# Redesigning a minibinder against the sensor of ECF-type sigma factor

The target is the sensor of ECF-type sigma factor from Bacteroidota.

Target sequence: MKRYSKILRNLALITSVMIVAQTIQAQGDPGYKYQQKREKIKAHRIAFITEKLDLSPEEAQIFWPVYNEQEAKMEEEIKGFREKYDISPRNIWEISDKEAEELADAQLEHEQKMLNLKKEFHAQLKQILPPKKILMLIEADREFKVELMKRLSGR

Starting minibinder, the first parent sequence: MTEKEAVEYLAKLIYEQTYKSGSLNPYKVLAAINSDDSLSEEDKKILRDIYGDYDEEYPDAERSV

Backbone model:
Amino acid sequence: MKRYSKILRNLALITSVMIVAQTIQAQGDPGYKYQQKREKIKAHRIAFITEKLDLSPEEAQIFWPVYNEQEAKMEEEIKGFREKYDISPRNIWEISDKEAEELADAQLEHEQKMLNLKKEFHAQLKQILPPKKILMLIEADREFKVELMKRLSGR
Amino acid sequence: MTEKEAVEYLAKLIYEQTYKSGSLNPYKVLAAINSDDSLSEEDKKILRDIYGDYDEEYPDAERSV
């Protein structure tokens, strides 16, 4: 009973903020449409993780700032890596064997940096969440990535 | 292959990748597609195109916990 009430209230709050932000923004700006999509995906992720972890309001107040900081750090690393090597999933199969060799080595360094960020996040989570909810977060993250793929088909 | 079949194929790869390594590596997903001898070249192109759409639509997916 309390769990369902909290989830519904949190979802309504998040949805209301996102709707108001969308209607206030300049609608003729080409970036408005892109920001609309990102905000919608972010709201979906927040709702998905909040539900899966059954976050209390107290847990959520501490968890989300830490989660968002981690996302920003990972986004910065990913963006820097892709820009440095001028790669994306669309162009990677067209590179030369020499470029592939250099990229394979660079990938290991990139993976190490990503792992270090995950270890830092895990250390922070241990001070915020019960151990079982940390495991639930890891699984929720995997499930969310799969859900995004299925959304692409069923839009 | 159909779009539904392609999405199911890719969903399995995404789950397997993140389960095994703890993160989504788009380039390992593409390598798995390209090395799958059961796929025609046309099917591989369909899968690569759909995964490219996924990567562009959901930049958050490569991030992990």
């Amino acid at each position: 009973m309390k769990r369902y009430s909290k989830i519904l209230r949190n979802l309504a709050l998040i949805t209301s903020v996102m709707i108001v932000a969308q209607t206030i923004q300049a609608q003729g700006d080409p970036g408005y449409k892109y920001q609309q999509k990102r905000e919608k995906i972010k709201a979906h992720r927040i709702a998905f993780i909040t539900e899966k972890l059954d976050l209390s309001p107290e847990e959520a107040q501490i968890f989300w700032p830490v989660y968002n900081e981690q996302e920003a750090k990972m986004e910065e690393e990913i963006k820097g890596f892709r820009e440095k090597y001028d790669i994306s999933p669309r162009n990677i199969w067209e590179i030369s064997d020499k470029e592939a060799e250099e990229l394979a080595d660079a990938q290991l360094e990139h993976e190490q940096k990503m792992l270090n960020l995950k270890k830092e996040f895990h250390a922070q989570l241990k001070q915020i969440l019960p151990p079982k909810k940390i495991l639930m977060l890891i699984e929720a993250d995997r499930e969310f990535k799969v859900e995004l793929m299925k959304r692409l088909s069923g839009r | 292959m159909t779009e539904k079949e392609a999405v199911e194929y890719l969903a399995k790869l995404i789950y397997e990748q993140t389960y095994k390594s703890g993160s989504l590596n788009p380039y390992k997903v593409l390598a798995a597609i390209n090395s799958d001898d059961s796929l025609s070249e046309e099917d591989k192109k369909i899968l690569r195109d759909i995964y490219g759409d996924y990567d562009e639509e959901y930049p958050d997916a490569e991030r992990s916990v």

Every structure and every effect on binding described here comes from a structure prediction model's scoring of the interface; none was measured.

## A11->L, Y15->F, G52->S and S64->T

If A11->L, Y15->F, G52->S and S64->T are made together, binding to the target is predicted to be much poorer. In the parent sequence, Y15 on the binder's helix 1 hydrogen-bonds to target E139 and packs against R142 and V146. G52, on helix 3, makes a backbone hydrogen bond to R90, while A11 and S64 have only light contact. The mutant has no reliable docked arrangement. Phenylalanine lacks the hydroxyl that tyrosine offers E139, which may contribute, but the four mutations can't be separated. The parent sequence stays.

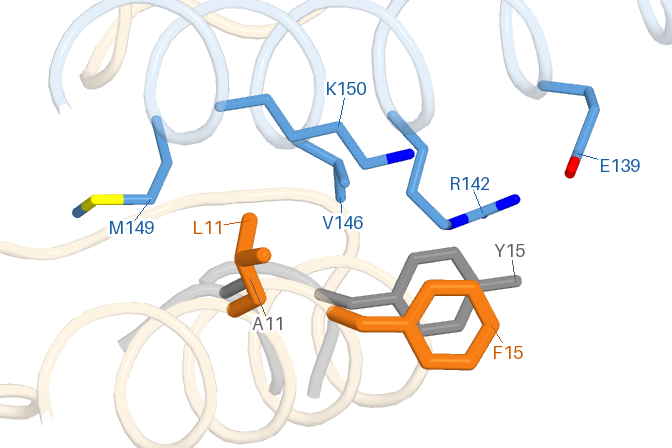
Close-up of Y15->F and A11->L near target residues E139, R142, V146, M149 and K150, with old side chains gray, new ones orange and the target blue. These views use one predicted model apiece and draw its polar contacts as dashes; the description keeps to bonds found in a majority of the models.

## L10->R, N25->E, P26->A and D60->S

When L10->R, N25->E, P26->A and D60->S are introduced, the predicted complex is much weaker. L10 sits on helix 1 against target M149. N25, in the loop before helix 2, hydrogen-bonds to E111; P26 grazes R82 and P89; and D60, in the C-terminal loop, forms a salt bridge with R45. The model can't place the mutant with confidence. One plausible problem is N25->E, which sets an acid facing the acidic E111. The parent sequence is kept.

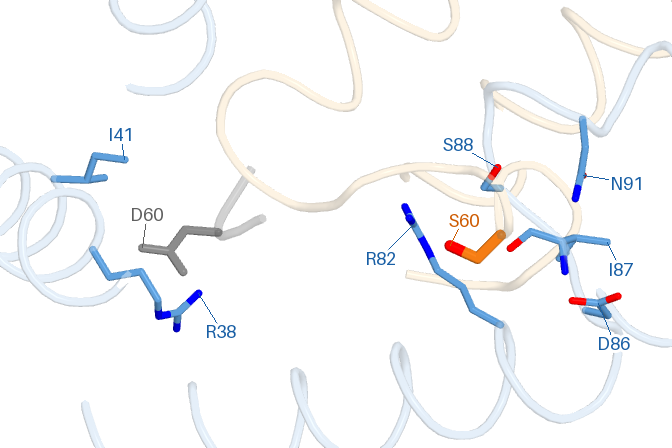
Close-up of D60->S, laid onto the earlier design's pose, with target residues including R38, I41 and R82.

## L24->F and A61->W

L24->F and A61->W were evaluated together for their effect on binding to the target, and the predicted call is strongly unfavorable. Both positions are in loops that meet target K145: L24 through its side chain, A61 through a backbone hydrogen bond. With both mutations present, the docked position becomes uncertain. Tryptophan is far larger than alanine and may not fit where A61 sits, though L24->F could share the blame. The parent sequence is unchanged.

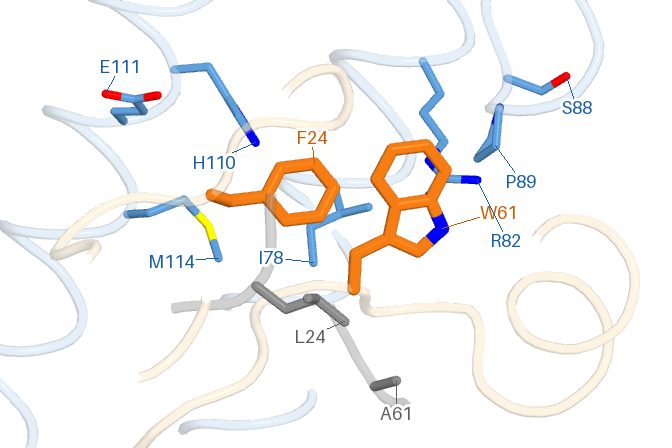
Close-up of A61->W and L24->F, laid onto the earlier design's pose, with target residues including I78, R82, P89, H110 and E111.

## L10->Y, L30->M, R48->D and D49->E

If L10->Y, L30->M, R48->D and D49->E are made, binding is likely to be much poorer, according to the model. L10 packs on target M149, L30 of helix 2 on P89, and R48 of helix 3 on W93; D49 only brushes R90. None of these contacts can be traced reliably in the mutant. R48->D replaces a long side chain with a short one of opposite charge, so the packing on W93 is probably reduced. That is only one candidate among four, and the parent sequence carries on.

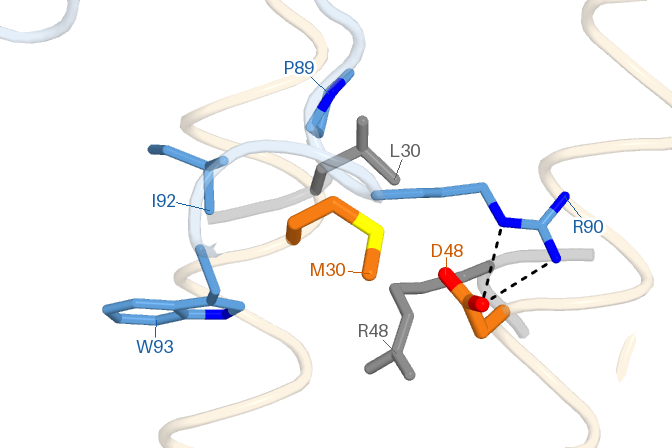
Close-up of L30->M and R48->D with target residues P89, R90, I92 and W93.

## N25->L, Y54->N, E56->I and D60->M

When N25->L, Y54->N, E56->I and D60->M are introduced, the complex is predicted to be much weaker. Y54 on helix 3 packs on target L148 and M149, and its side chain hydrogen-bonds to the backbone of K145. Nearby E56 pairs with R90, D60 pairs with R45, and N25 hydrogen-bonds to E111. The mutant has no dependable pose. It swaps two acids that face arginines for uncharged side chains, a likely cost, although the effect of each mutation is unknown. The parent sequence remains.

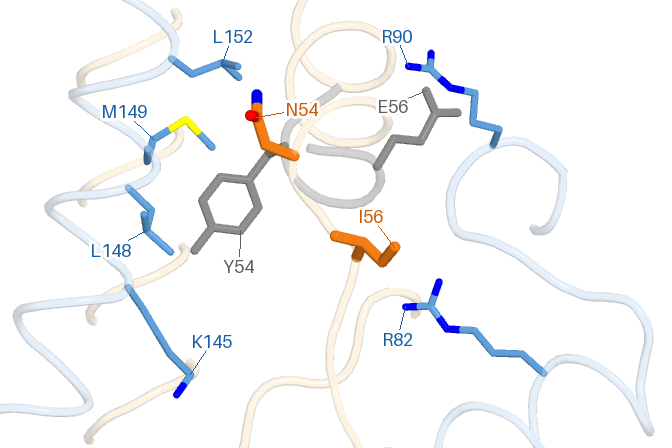
Close-up of Y54->N and E56->I, laid onto the earlier design's pose, with target residues R82, R90, K145, L148, M149 and L152.

## L10->E and Y27->W

L10->E and Y27->W were evaluated for their effect on binding to the target, and the call is a clearly unfavorable prediction. L10 lies against target M149, and Y27, on helix 2, packs among I87, S88, P89 and I92. The model no longer settles on a binding arrangement. L10->E puts a charge where a nonpolar side chain met methionine, which probably hurts; whether the bulkier tryptophan also does is not resolved. The parent sequence is retained.

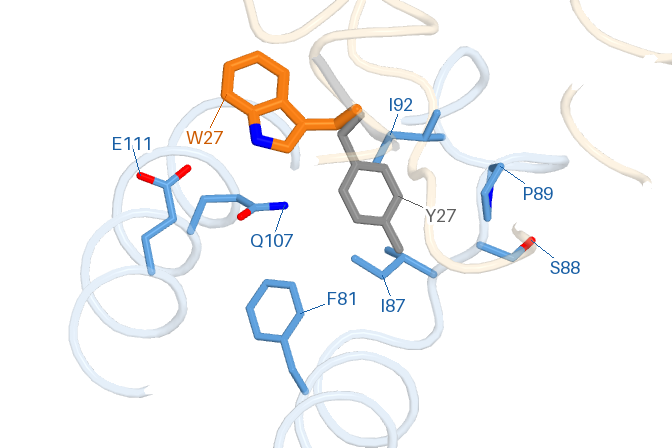
Close-up of Y27->W, laid onto the earlier design's pose, with target residues including I87, S88, P89 and I92.

## A11->L, G52->A, E56->M and S64->E

If A11->L, G52->A, E56->M and S64->E are made, predicted binding is much poorer. E56 both packs on target R90 and forms a salt bridge with it, and G52 reaches the same arginine through its backbone. A11 and S64 sit at the margins of their neighbors. The mutant's pose is too uncertain to read. Methionine can't replace the charge pairing of E56, which may matter here, but the set doesn't show which mutation does the harm. The parent sequence stands.

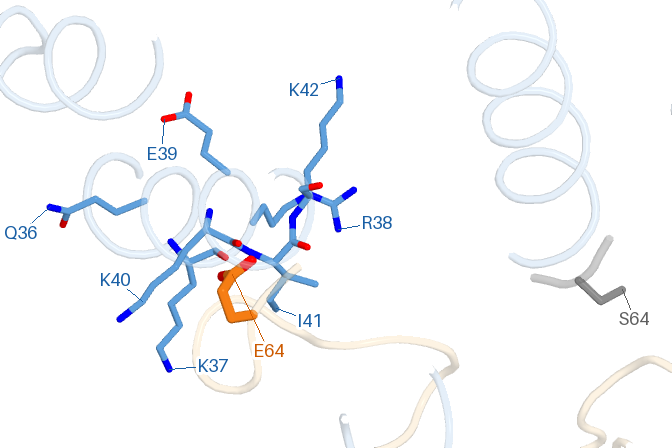
Close-up of S64->E, laid onto the earlier design's pose, with target residues including K37, R38, K40 and K42.

## L10->F and D53->N

When L10->F and D53->N are introduced, the complex with the target is predicted to be weaker, and this time the pose is readable. F10 still packs on target M149. On helix 3, D53 had a salt bridge with R90, and N53 has a hydrogen bond instead. New hydrogen bonds join T18 to R142, Y58 to R45 and E62 to H110. Against that, V7 loses M149, the G52 backbone loses R90, and E56 no longer packs on R90. The larger F10 may have displaced V7, but the pair is not separated. The parent sequence is unaltered.

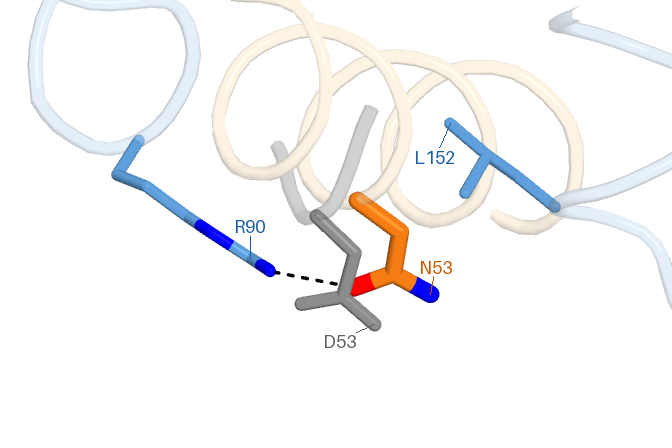
Close-up of D53->N with target residues R90 and L152.

## Y27->K

Y27->K was evaluated for its effect on binding to the target, and the predicted call is strongly unfavorable. Here the mutation stands alone, so the loss belongs to it. Y27 on helix 2 lays an aromatic ring against target I87, S88, P89 and I92. With lysine, the model finds no trustworthy pose. A flexible, charged chain is probably a poor substitute for a ring on this largely nonpolar patch. The parent sequence goes forward as before.

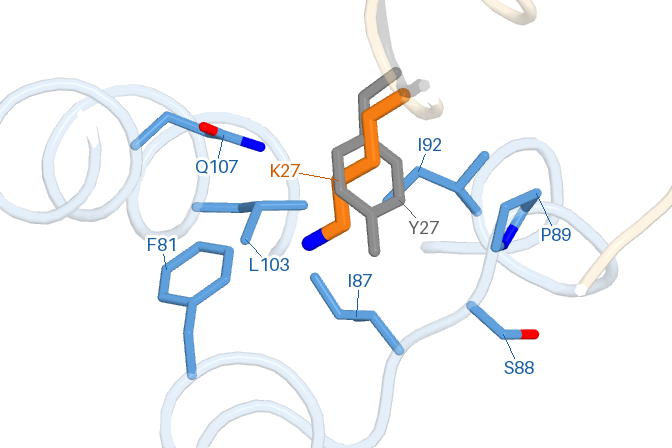
Close-up of Y27->K, laid onto the earlier design's pose, with target residues including I87, P89, I92, L103 and Q107.

## L10->V, P26->S, E56->Q and P59->A

If L10->V, P26->S, E56->Q and P59->A are made, binding to the target is likely to be much poorer by the model's estimate. L10 contacts target M149 and E56 pairs with R90, while P26 and P59 make only slight contact, the latter with Y34 and R38. No firm arrangement emerges for the mutant. Glutamine is close to glutamate in size but uncharged, so a weaker hold on R90 is a reasonable suspicion, not an isolated cause. The parent sequence is kept.

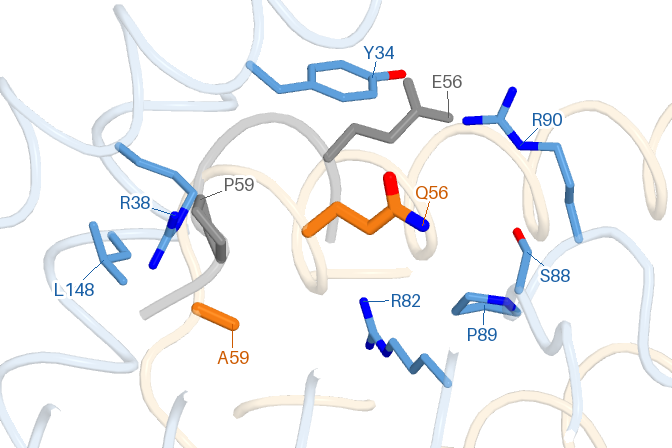
Close-up of E56->Q and P59->A with target residues including Y34, R38, R82, R90 and L148.

## Y54->R

When Y54->R is introduced, the complex with the target is predicted to be much weaker, and this single mutation is responsible. Y54 packs on target L148 and M149 while its side chain hydrogen-bonds to the backbone of K145. The arginine version has no convincing pose. A positive charge next to K145, in place of an aromatic ring, is likely to be unwelcome. The parent sequence does not change.

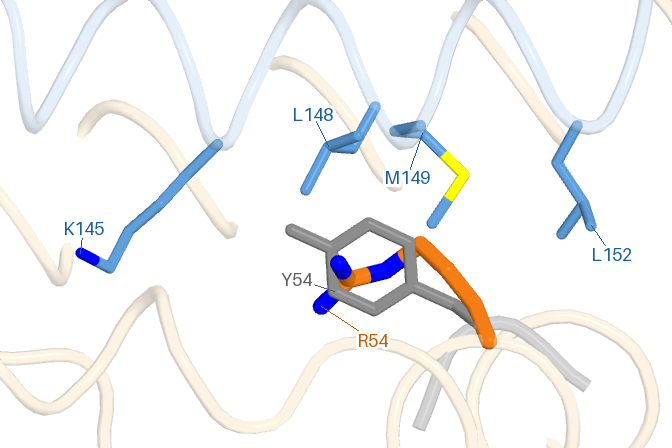
Close-up of Y54->R, laid onto the earlier design's pose, with target residues K145, L148, M149 and L152.

## R63->A

R63->A was evaluated for its effect on binding to the target, and the predicted call is favorable. In the C-terminal loop, R63 has a salt bridge with target E75 and packs on E71 and M74, but it also lies close to the like-charged R38 and R45. A63 keeps the packing on M74 and the backbone hydrogen bond to K145. D60 now packs on E75 and E62 hydrogen-bonds to H110, while R48 loses W93, G52 loses R90 and Y58 loses L152. Relief from the repulsion probably outweighs the lost salt bridge. This mutant becomes the new parent sequence.

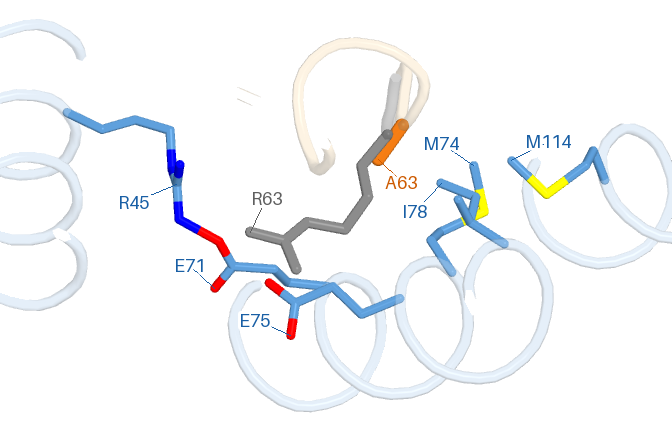
Close-up of R63->A with target residues R45, E71, M74, E75, I78 and M114.

## Y54->F and A63->D

If Y54->F and A63->D are made in the new parent sequence, binding is predicted to be poorer. F54 keeps its packing on target L148 and M149 and adds L152, but loses the hydrogen bond to the K145 backbone. D63 retains M74 and its own backbone bond to K145, yet sits near E71. Y27 also gives up P89. Repulsion between D63 and E71 could contribute, as could the missing hydroxyl at 54; the two effects are not separated. The parent sequence keeps Y54 and A63.

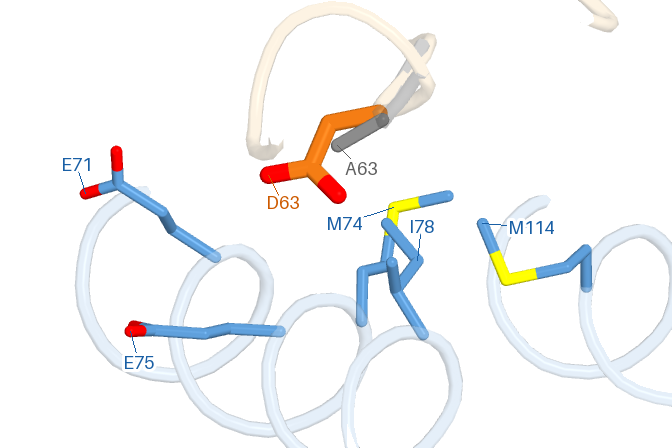
Close-up of A63->D with target residues E71, M74, E75, I78 and M114.

## I50->L

When I50->L is introduced, the complex with the target is predicted to be no different. I50, on helix 3, only skims target M149 and L152. L50 packs on M149 more fully, while V65, far along the chain, loses I138. The two side chains are equally nonpolar and alike in size, which fits a neutral result. I50 stays in the parent sequence.

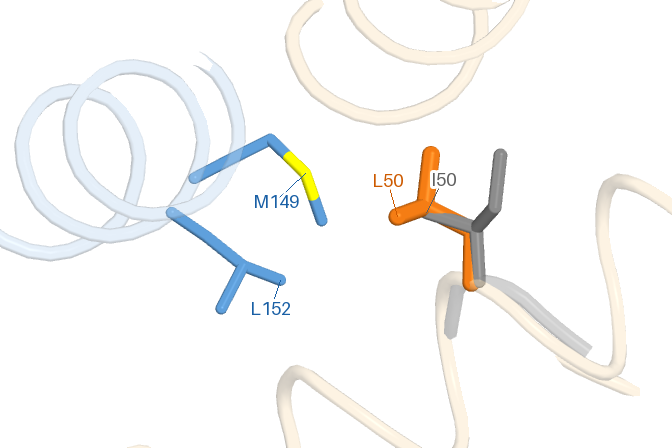
Close-up of I50->L with target residues M149 and L152.

## A61->P

A61->P was evaluated for its effect on binding to the target, and the predicted call is strongly unfavorable. It is a lone mutation, so the loss is its own. A61 holds target K145 with a backbone hydrogen bond, and with proline the docked pose is no longer dependable. Proline stiffens the backbone, which probably disturbs this loop contact. The parent sequence keeps A61.

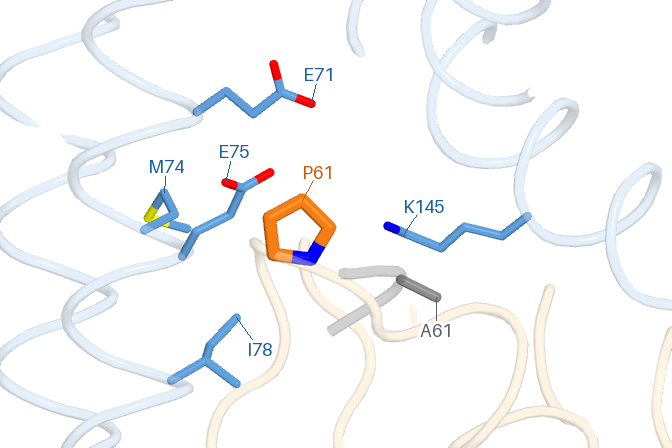
Close-up of A61->P, laid onto the earlier design's pose, with target residues E71, M74, E75, I78 and K145.

## P59->A, E62->D, A63->G and V65->E

If P59->A, E62->D, A63->G and V65->E are made, binding to the target is predicted to be much poorer. All four lie in the C-terminal loop. E62 packs on target I78, pairs with R82 and hydrogen-bonds to H110; A63 packs on M74; V65 nestles against F121, L137, I138 and D141; P59 has slight contact. The mutant has no well-defined pose. V65->E brings a charge into a mostly nonpolar pocket and close to D141, a likely but unisolated fault. The parent sequence is unchanged.

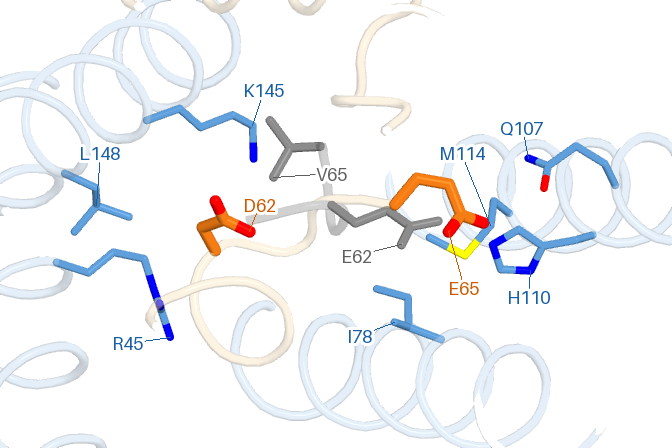
Close-up of V65->E and E62->D, laid onto the earlier design's pose, with target residues including R45, I78, H110, K145 and L148.

## Y19->K and D53->N

When Y19->K and D53->N are introduced, the complex with the target is predicted to be tighter. On helix 1, K19 packs on target R142 just as Y19 did. On helix 3, D53's salt bridge with R90 becomes a hydrogen bond from N53. These contacts don't explain the gain: one is preserved and the other loses its charge pairing. Nor can the credit be assigned to either mutation. Both enter the parent sequence.

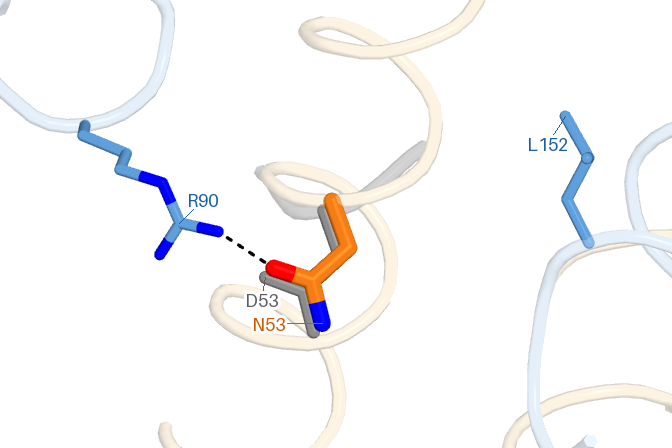
Close-up of D53->N with target residues R90 and L152.

## S21->N, G52->A, N53->D and E57->A

S21->N, G52->A, N53->D and E57->A were evaluated for their effect on binding to the target, and the predicted call is favorable. Position 21 touches nothing on the target before or after. On helix 3, A52 now packs on R90, D53 regains its salt bridge with R90, and A57 gives up a salt bridge with K37 but still packs on L152. Elsewhere, Y27 gains L103 and Q107 and E62 packs on H110, while L24 loses K145, L30 loses W93 and D49 loses a salt bridge with R90. The firmer grip of 52 and 53 on R90 may help, but the credit belongs to the set. All four mutations are carried forward.

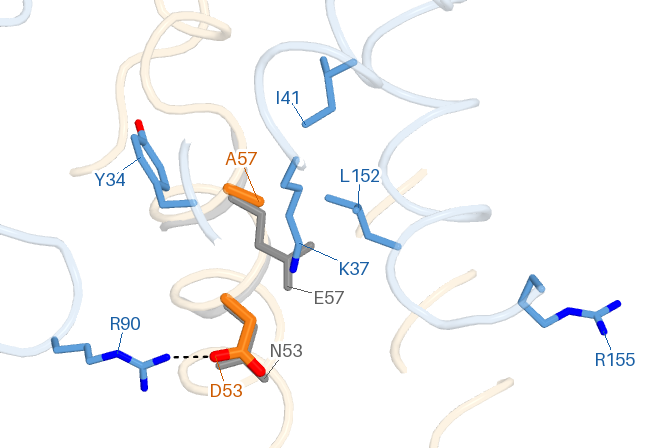
Close-up of E57->A and N53->D with target residues Y34, K37, I41, R90, L152 and R155.

## N25->Q and K28->N

If N25->Q and K28->N are made, binding to the target is predicted to be comparable. N25 hydrogen-bonds to target E111; Q25 bonds to Q107 instead. K28 barely reaches E111, and N28 reaches nothing. T18 gains K145 and L30 gains W93, but Y27 loses L103. One polar contact replacing another is consistent with little net change. The parent sequence keeps N25 and K28.

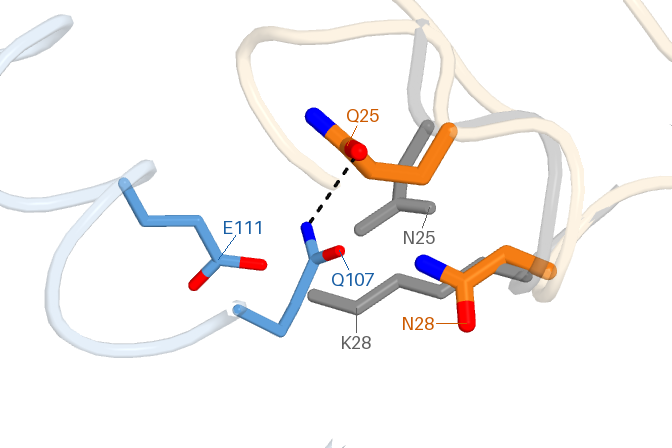
Close-up of N25->Q and K28->N with target residues Q107 and E111.

## The final design

The best design is the parent sequence carrying Y19->K, S21->N, G52->A, E57->A and R63->A, with D53 back to its original aspartate. It is predicted to bind far better than the starting design.

Final sequence: MTEKEAVEYLAKLIYEQTKKNGSLNPYKVLAAINSDDSLSEEDKKILRDIYADYDEAYPDAEASV

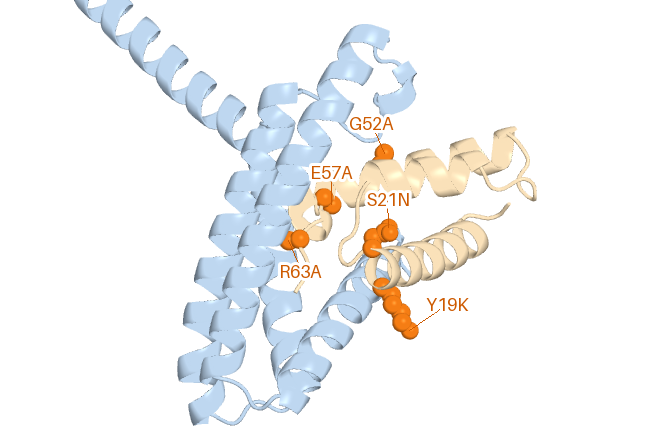
The whole final complex, with the target pale blue, the binder pale orange and the side chains that differ from the start shown as orange spheres.

## What this target wants from a binder

The predictions favor a nonpolar face on helix 1, where V7, L10 and I14 meet M149 and its neighbors. Every replacement tried at L10, whether charged, aromatic or simply smaller, came with a poorer prediction, but always alongside other mutations. Leucine is therefore the safe choice rather than a proven requirement.

Two tyrosines look most important. Y27 covers the patch around P89 and I92, and Y54 covers L148 and M149 while bonding to the K145 backbone. Lysine at 27 and arginine at 54 are each predicted to be very harmful on their own. Tryptophan at 27, and asparagine or phenylalanine at 54, appeared only in losing combinations.

Acidic side chains suit the target's basic residues: D53 and E56 face R90, D55 and E62 face R82, and D60 faces R38. Uncharged replacements at E56 always came in much poorer sets. Position 53 is less strict, since asparagine appeared in both a losing and a winning pair. Nor is every salt bridge needed, because E57->A belongs to a winning set.

In the C-terminal loop, the predictions favor small A61 and A63 and nonpolar V65. Proline at 61 is predicted to be very harmful by itself, and alanine clearly beats arginine at 63, near R38 and R45. Aspartate at 63 and glutamate at 65 appeared only in losing sets, so acids there are best avoided, with some doubt.

Position 50 tolerates leucine, and 25 and 28 tolerate the polar pair tried last. At N25, glutamate and leucine both came in much poorer combinations, so a neutral polar side chain facing E111 and Q107 is the better-supported choice.